# A nanobody against a DNA polymerase beta domain protein, step by step

The target was a DNA polymerase beta domain protein region from Syntrophomonadaceae: MAEGKGRADISDYRVLRRRLLGLEERKKERLYRLAWQRAVDVATMLKERYGAGEVYLYGSLAWGGFDEHSDIDLFVVGLAGEYWQAYIDAEAAASPFLVSVACAEDCTESLKAKVKEKGVRL

The starting binder was a nanobody (VHH): EVQLVESGGGLVQPGGSLTLSCAASGSISMSNPAAWYRQAPGKKRELVAGIITTGFLYYMDSVKGRFTISRDNAKNSVYLQMNSLRAEDTAVYYCAAIQAYLGITYYWGQGTLVTVSS

Folding the sequences together gives this model.
């Protein structure tokens, strides 16, 4: 028989575990909120400075599983002008997150369809 | 202090090939956006090829299909493979690293000369 931790240990463990889970949930919520703000900032910049028509959020930020290692995944329709500069500006606006910008002109039809159906229009 | 060191330039015949290398030292990572620019005498510096953090590639029209940019994060280096070289490719080639934190900053190498001549 394992030498037991006291009955108070079980009660203290449940309180501590609940607090730790709550802290992790709040940290995850802050991460999602900041990343979403950055996604909107990039979308706004692409529309205003580079003539983008539509910008969709897809991937883990839109569909779940986003963490500190995830990219912000954006799908862009109608991006005009200087693609190199637009991508550089997008990286700056997304900081500290990495951003992946997929242009409709360069994407497979299956990705286009999936994003149009399930993506979040920004 | 950031230092970018280009190498691989030289004299080559038309139709020949060269590989340019750019190694970064100091605080900047070549996993950030990087690009090759070139400047011929009396001309403006022009963007030749670029690679962003996620791996998207850019090429100017006149080099598409002939030049390839690539990155080796383990060596903190970016490369430009130049094939089917032409006389008009003669220029000083500059490596640039782009830091997007707290604004956009370009860091430049000192350049490496490529001469395409018979």
């Amino acid at each position: 028989m394992a030498e037991g931790k006291g009955r108070a240990d079980i009660s203290d463990y449940r309180v501590l575990r609940r607090r730790l889970l709550g802290l992790e949930e709040r940290k995850k919520e802050r991460l999602y909120r900041l990343a979403w703000q950055r996604a909107v900032d990039v979308a706004t910049m692409l529309k205003e400075r580079y003539g983008a028509g539509e910008v969709y959020l897809y991937g883990s930020l839109a569909w779940g599983g986003f963490d500190e290692h995830s990219d912000i995944d954006l799908f862009v329709v109608g991006l005009a002008g200087e693609y190199w500069q637009a991508y550089i500006d997008a990286e700056a606006a997304a900081s500290p997150f990495l951003v992946s910008v997929a242009c409709a002109e360069d994407c497979t039809e299956s990705l286009k369809a999936k994003v149009k159906e399930k993506g979040v229009r920004l | 202090e950031v230092q970018l060191v280009e190498s691989g330039g030289g004299l080559v015949q038309p139709g020949g090939s060269l590989t340019l290398s750019c190694a970064a030292s100091g605080s900047i990572s070549m996993s950030n956006p990087a690009a090759w620019y070139r400047q011929a005498p009396g001309k403006k510096r022009e963007l030749v090829a670029g690679i962003i953090t996620t791996g998207f590639l850019y090429y100017m029209d006149s080099v598409k299909g002939r030049f390839t940019i690539s990155r080796d994060n383990a060596k903190n280096s970016v490369y430009l493979q130049m094939n089917s070289l032409r006389a008009e490719d003669t220029a000083v080639y500059y490596c640039a690293a782009i830091q997007a934190y707290l604004g956009i900053t370009y860091y430049w190498g000192q350049g490496t000369l490529v001469t395409v001549s018979s």

The site centred on a target helix presenting aromatic Trp84 and Tyr87, aliphatic Ile88 and Ala92, and acidic Asp89 and Glu91. All three of the nanobody's binding loops (CDR1, CDR2 and CDR3) met this helix, as did part of its framework, and CDR2 also reached the target's Leu98 and Ser100. Residues are numbered sequentially along each chain, not by an antibody scheme. All structures and binding effects described here were computed, not measured.

## CDR2 and its neighbouring loops

Step 1 combined I52Y in CDR2 with Y101H in CDR3, and came out behind the start in the prediction. The binder's Ile52 had rested against the target's Trp84 and Tyr87, while its Tyr101 only grazed target Ser95. The variant could not be placed reliably, so its contacts were unknown. A tyrosine may have been too bulky beside the target's rings, but neither substitution was isolated.

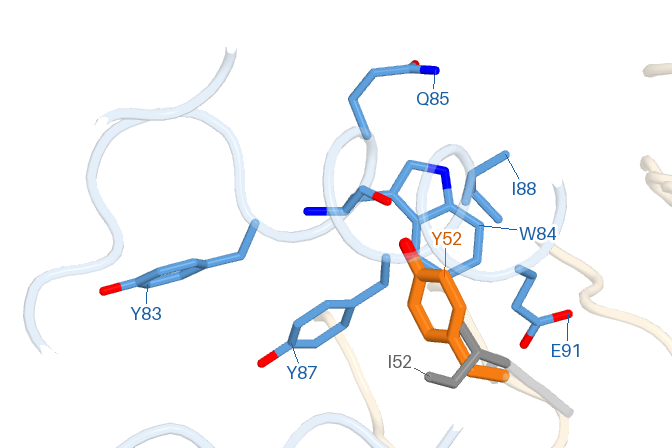
I52Y laid onto the earlier pose near target Trp84 and Tyr87, with the old side chain gray, the new one orange and target residues blue. The close-ups each come from a single predicted structure, whose polar contacts are dashed; only those that persist from model to model count as bonds in the text.

Step 2 tried I52L alone, and predicted affinity fell. Leucine matches isoleucine in size and is similarly hydrophobic, but branches one carbon farther from the backbone. That shape may have fitted target Trp84 and Tyr87 less well in the starting background, although there was no dependable model to show how.

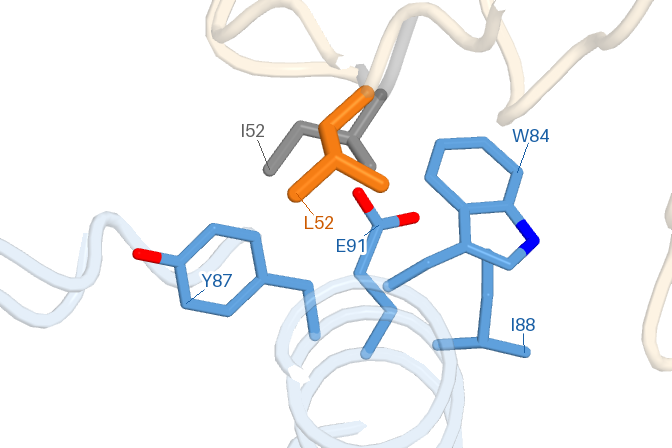
I52L laid onto the earlier pose, beside target Trp84, Tyr87, Ile88 and Glu91.

In step 3, P33D in CDR1 and F56V in CDR2 together lowered predicted affinity. The binder's Pro33 had lain against target Ile88 and Glu91, and its Phe56 against target Tyr87. No convincing complex emerged. Aspartate would bring negative charge near a glutamate, and valine would cover less of the tyrosine ring, so either could have hurt. The start remained the running best.

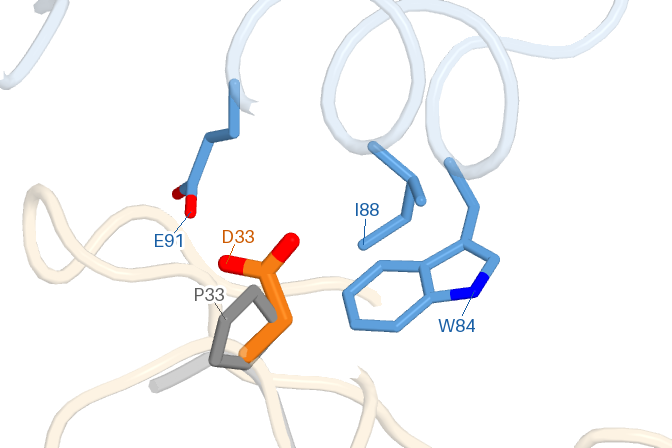
P33D laid onto the earlier pose, with target Trp84, Ile88 and Glu91.

## Along the helix, from Glu91 to Trp84

Step 4 made the single CDR3 substitution A100T, and predicted affinity rose. The binder's Ala100 had touched target Glu91 and Ala92. Threonine kept those contacts and added a hydrogen bond to Glu91. With a hydroxyl to donate to the carboxylate and a methyl group for packing, it seemed well matched to this partly polar, partly nonpolar spot. The variant became the running best.

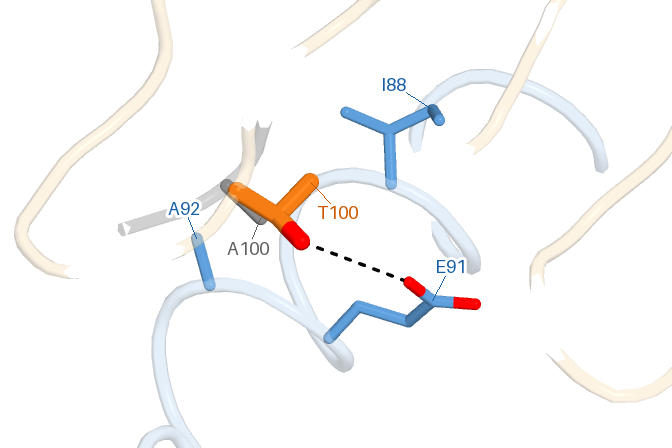
A100T beside target Ile88, Glu91 and Ala92.

Step 5 paired Y58T in CDR2 with G103L in CDR3, and came out behind in the prediction. Binder position 58 touched target Trp84 before and after, while position 103 had no lasting contact in either form. The binder's framework Tyr37 gained a hydrogen bond to Trp84, but its Thr100 lost the one to Glu91. That loss, or the removal of an aromatic ring, may have outweighed the gain, and the pair was dropped.

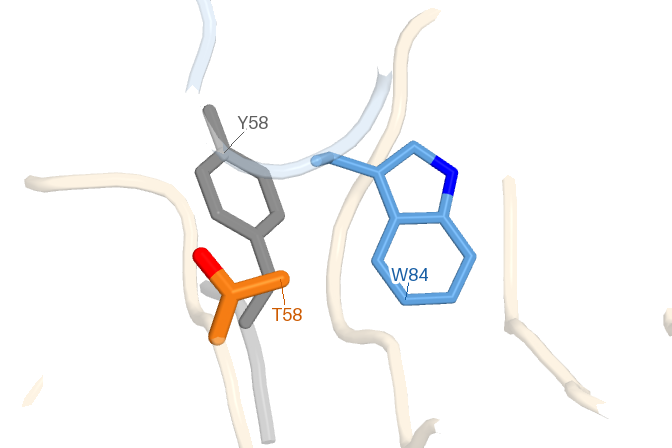
Y58T next to target Trp84.

With I52D and Y58R, both in CDR2, step 6 saw predicted affinity fall sharply. In the running best, Ile52 had contacted target Trp84, Tyr87, Ile88 and Glu91, and Tyr58 had leaned on Trp84. The variant's placement was uncertain. Both substitutions put charges against a largely hydrophobic surface, where the cost of shedding their water would probably go unrepaid.

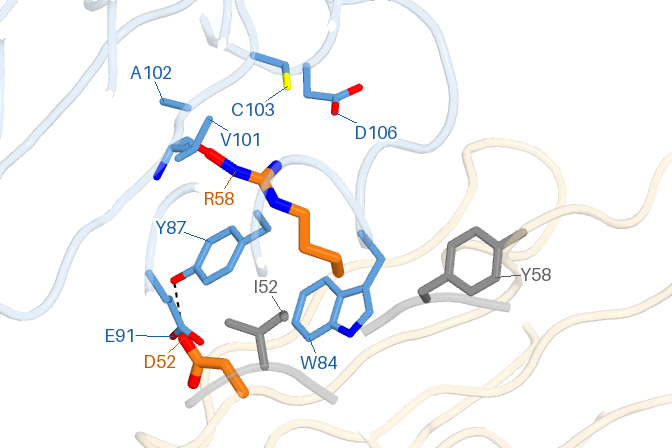
I52D and Y58R, with target residues including Trp84, Tyr87 and Glu91.

Step 7 introduced N32G in CDR1 and Y58H in CDR2, and came out ahead in the prediction. Where the binder's Tyr58 had met only Trp84, histidine lay against target Tyr83, Trp84 and Tyr87, and binder Tyr37 gained a hydrogen bond to Trp84. That bond had also appeared in step 5, so it did not guarantee improvement. The smaller ring plausibly fitted the aromatic cluster better. Binder position 32 made no stable contact before or after, but glycine could have helped by changing the loop's shape. Both substitutions joined the running best.

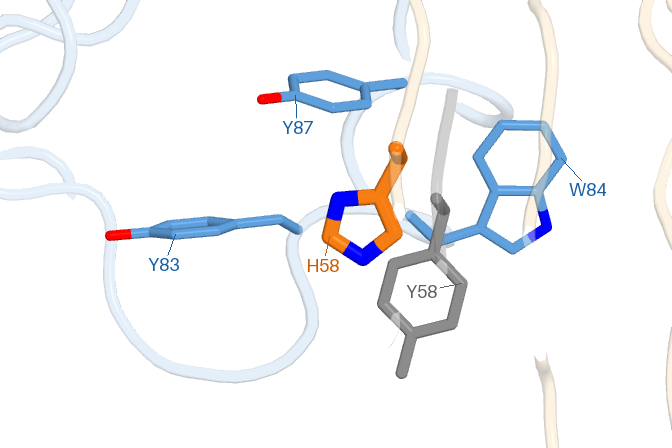
Y58H among target Tyr83, Trp84 and Tyr87.

## The CDR2 threonines and the edge of the site

Step 8 brought together T53D in CDR2 and Y101N in CDR3, and predicted affinity dropped steeply. The binder's Thr53 had hydrogen-bonded to target Glu91 through both backbone and side chain while touching Leu98, whereas its Tyr101 merely brushed Ser95. The new complex could not be modelled with confidence. Replacing a hydroxyl donor with a carboxylate facing Glu91 was the likelier problem, though the pairing left that unproven.

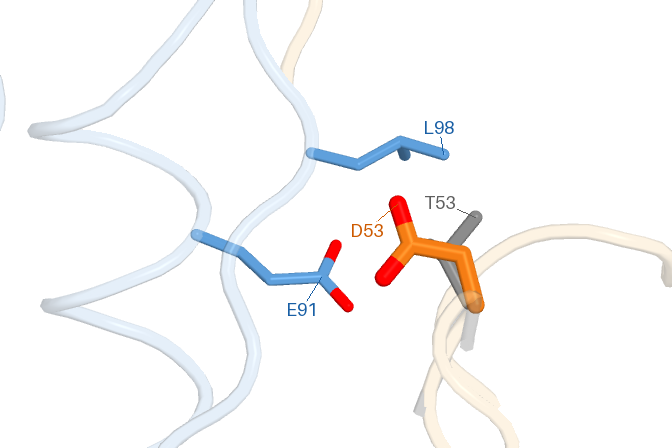
T53D laid onto the earlier pose, near target Glu91 and Leu98.

T54K in CDR2 and T100S in CDR3, tried in step 9, came out far behind in the prediction. The binder's Thr54 had skimmed target Asp71, Glu91, Leu98, Val99 and Ser100, and lysine there formed a salt bridge with Asp71. Meanwhile, serine at binder position 100 kept its contact with Ala92 but let go of Glu91, and binder Tyr37 lost its bond to Trp84. A salt bridge at the edge of the site apparently could not offset losses nearer the centre.

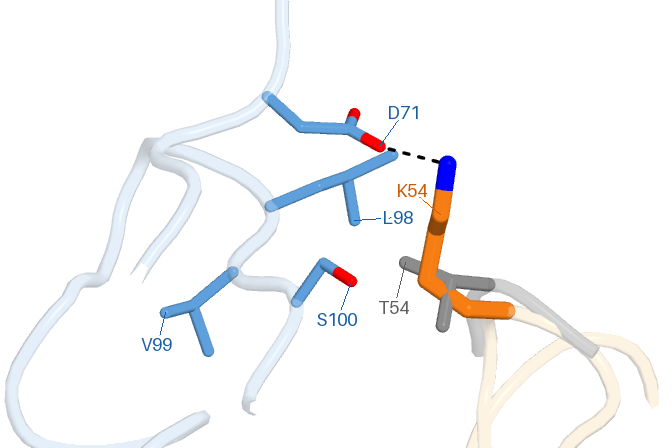
T54K with target Asp71, Leu98, Val99 and Ser100.

Step 10 tested T54D by itself, and predicted affinity fell a long way. The aspartate made no lasting target contact. Although binder Ile52 gained packing against Tyr87 and Glu91, binder Thr53 lost its hydrogen bonds to Glu91, and Pro33 lost touch with that glutamate too. Repulsion from the target's Asp71 and Glu91 may have shifted the loop, which would explain how a lightly engaged position could cost so much. The step 7 design remained the running best.

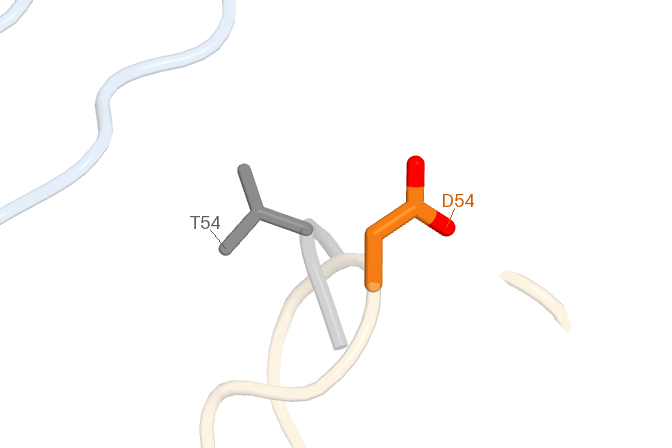
T54D with the old binder laid onto the new pose, where no target residue was close enough to draw.

## CDR3 and CDR2 across the helix face

Step 11 changed CDR3 with I104Y and Y106N, and the variant finished far behind in the prediction. The binder's Ile104 had covered target Ile88, Asp89 and Ala92, while its Tyr106 just reached Gln85. No trustworthy arrangement was found for the variant. Tyrosine might have been too large for the isoleucine's place on the helix, but losing the ring at 106 could also have mattered.

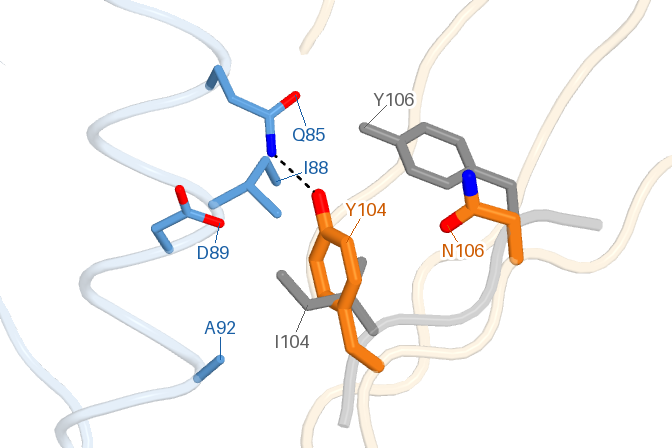
I104Y and Y106N with target Gln85, Ile88, Asp89 and Ala92.

In step 12, the CDR2 substitutions G50K and F56L produced a large fall in predicted affinity. The binder's Gly50 had been in slight contact with target Trp84, and its Phe56 had rested on Tyr87. With no reliable structure for the variant, the reasons could only be inferred. Glycine may have left room for the tryptophan that lysine would crowd, and leucine gave up a contact between aromatic rings.

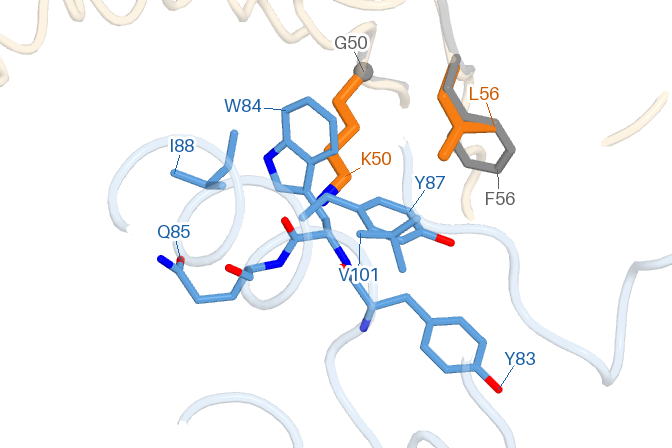
G50K and F56L laid onto the earlier pose, near target Tyr83, Trp84, Tyr87 and Ile88.

Step 13 combined T54P in CDR2 with I98L in CDR3, and predicted affinity fell heavily. The binder's Ile98 had sat against target Trp84 and Ile88, with Thr54 at the rim of the site. The variant's binding geometry was unresolved. Proline restricts the backbone and removes its amide hydrogen, which could have disturbed neighbouring Thr53, while leucine could have altered the hydrophobic fit.

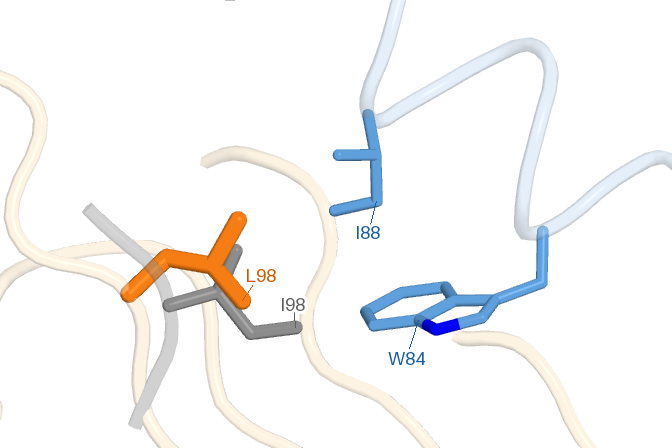
I98L laid onto the earlier pose, against target Trp84 and Ile88.

Step 14, with T54S and T100S, came out far behind in the prediction. Each substitution removed only a methyl group. The binder's Ser54 kept most of the light rim contacts, but its Ser100 held only target Ala92, losing both packing and hydrogen bonding to Glu91, as in step 9. Threonine's methyl may have helped orient the hydroxyl, although T100S was never tried without a change at 54. Nothing from steps 11 to 14 was carried forward.

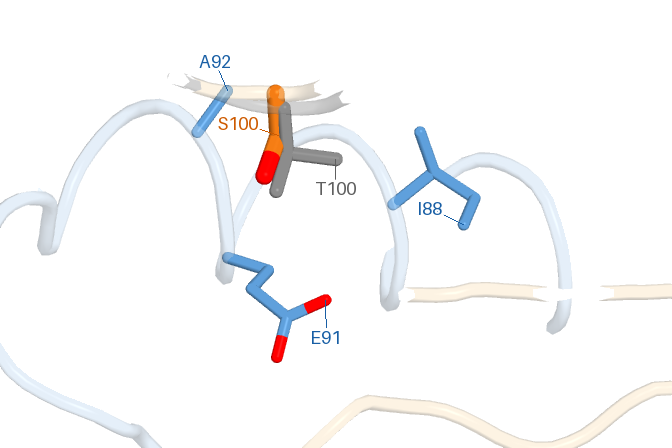
T100S beside target Ile88, Glu91 and Ala92.

## Binder position 52 and the CDR3 tyrosines

Step 15 paired I52L with Y106D, and predicted affinity fell sharply. In the current running best, Ile52 contacted only target Trp84, whereas leucine reached Tyr87 and Ile88 as well. The binder's Asp106 lost the tyrosine's faint contact with Gln85. Elsewhere, binder Pro33 and Thr100 stopped packing against Glu91, and Tyr37 lost its bond to Trp84. These scattered losses seemed to outweigh the local gain, perhaps because the added negative charge unsettled the fit on an acidic helix. The pair was not kept.

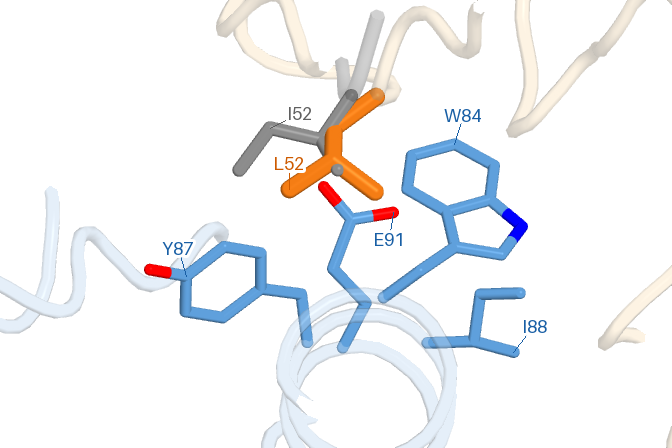
I52L with target Trp84, Tyr87, Ile88 and Glu91.

Step 16 paired I52L with Y101A, and came out ahead in the prediction. The binder's Leu52 added target Tyr87 to the existing Trp84 contact, and its Ala101 grazed Ser95 just as tyrosine had. Broader hydrophobic contact may have helped, but leucine had fared worse in steps 2 and 15. Either its value depended on the surrounding sequence, or trimming Tyr101 helped in a way the contacts did not show. Both substitutions entered the running best.

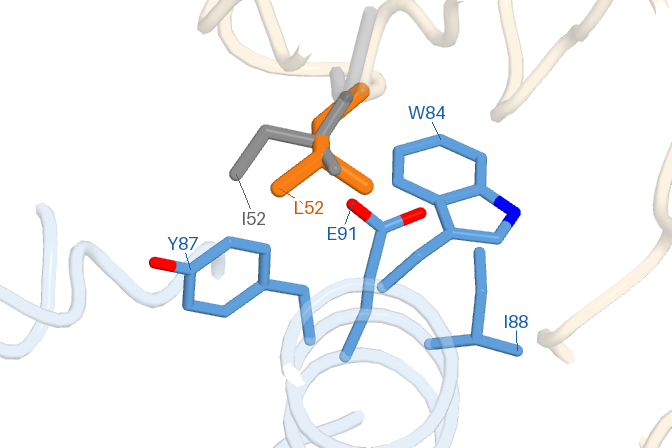
I52L beside the target's Trp84, Tyr87, Ile88 and Glu91.

## The aromatic cluster and the Asp89 flank

G50R in CDR2 and A101V in CDR3 made up step 17, which landed far behind in the prediction. The binder's Gly50 and Ala101 had only lightly touched target Trp84 and Ser95, respectively, and the variant gave no credible complex. As in step 12, a long, positive side chain at 50 may have crowded the tryptophan, though both steps carried another substitution.

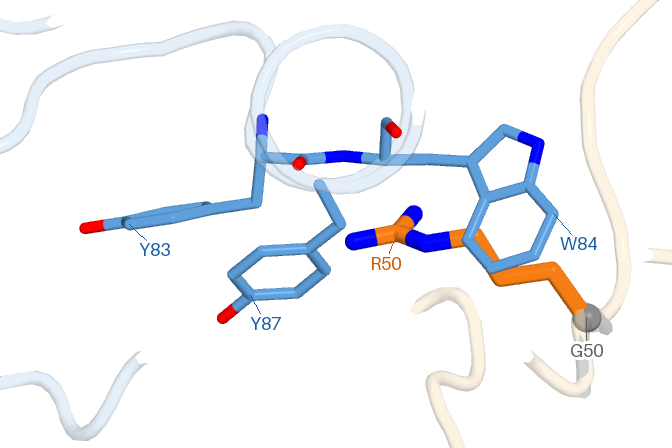
G50R laid onto the earlier pose, near target Tyr83, Trp84 and Tyr87.

Step 18 tried H58L in CDR2 with I98F in CDR3, and predicted affinity fell. In the running best, His58 contacted target Trp84 and Tyr87, and leucine kept the former while trading Tyr87 for Tyr83. The binder's Phe98 met Trp84 and Ile88, as isoleucine had. The lost Tyr87 contact or the extra bulk at 98 might have been responsible, but the contacts did not settle it.

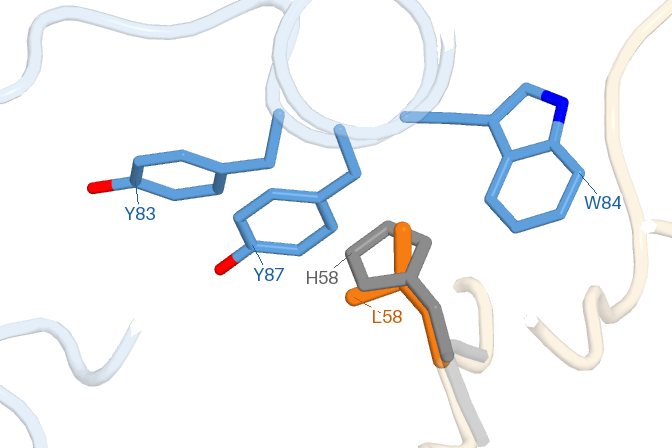
H58L among target Tyr83, Trp84 and Tyr87.

In step 19, the lone CDR3 substitution I104R came out far behind in the prediction. Arginine kept isoleucine's contact with target Ile88, hydrogen-bonded to Gln85 and formed a salt bridge with Asp89. However, it gave up Ala92 and brought its positive charge close to the target's Arg49. Although binder Leu52 gained contact with Ile88, binder Pro33 lost Ile88 and Glu91, and Thr53 lost Leu98. Repulsion and disturbed packing probably cost more than the polar contacts returned, and the running best was unchanged.

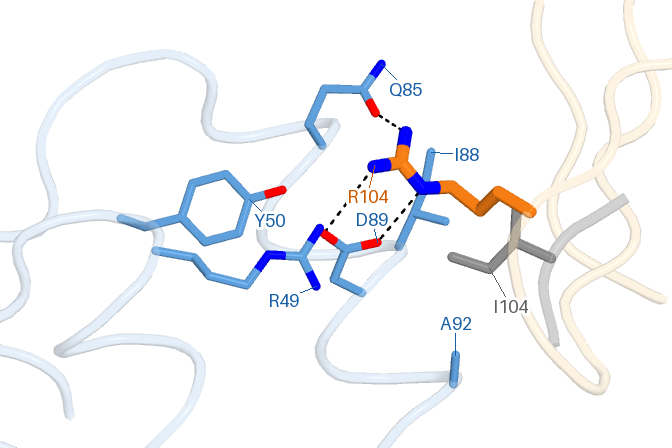
I104R with target Arg49, Gln85, Ile88, Asp89 and Ala92.

## The interface as a whole

The best design overall came from step 16. It carried N32G, I52L, Y58H, A100T and Y101A, had a confidently modelled interface, and came out far ahead of the start in the prediction.

Its sequence was: EVQLVESGGGLVQPGGSLTLSCAASGSISMSGPAAWYRQAPGKKRELVAGILTTGFLHYMDSVKGRFTISRDNAKNSVYLQMNSLRAEDTAVYYCAAIQTALGITYYWGQGTLVTVSS

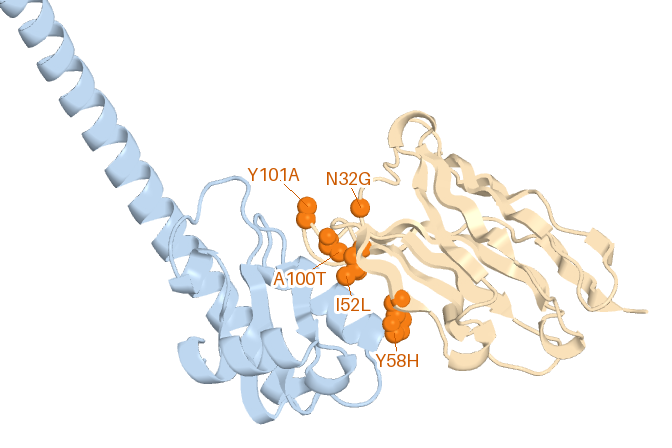
The whole final complex, with the target pale blue, the binder pale orange and side chains that differ from the start as orange spheres.

The predictions favored a close, uncharged fit around the target's Trp84, Tyr87 and Ile88. The binder supplied it with aliphatic Leu52, Ile98 and Ile104 and the rings of Pro33, Phe56 and His58, although leucine at 52 came out ahead only alongside Ala101, and histidine at 58 was introduced only with Gly32. Binder Ala35, Leu47 and hydrogen-bonding Tyr37, none of them varied, completed the surroundings of Trp84. For the target's Glu91, the predictions favored neutral hydrogen-bond donors, namely threonines at binder positions 53 and 100. The best design also kept Thr54 at the rim, Gly50 beside the tryptophan, and Tyr106, which hydrogen-bonded to target Gln85.

The clearest things to avoid, each tested alone, were aspartate at binder position 54 and arginine at 104. Paired substitutions also argued, less directly, against acids at 33, 52, 53 and 106, long positive side chains at 50, and serine at 100. On this target, the predictions favored preserving the hydrophobic packing and the hydrogen bonds to Glu91 over adding salt bridges around them.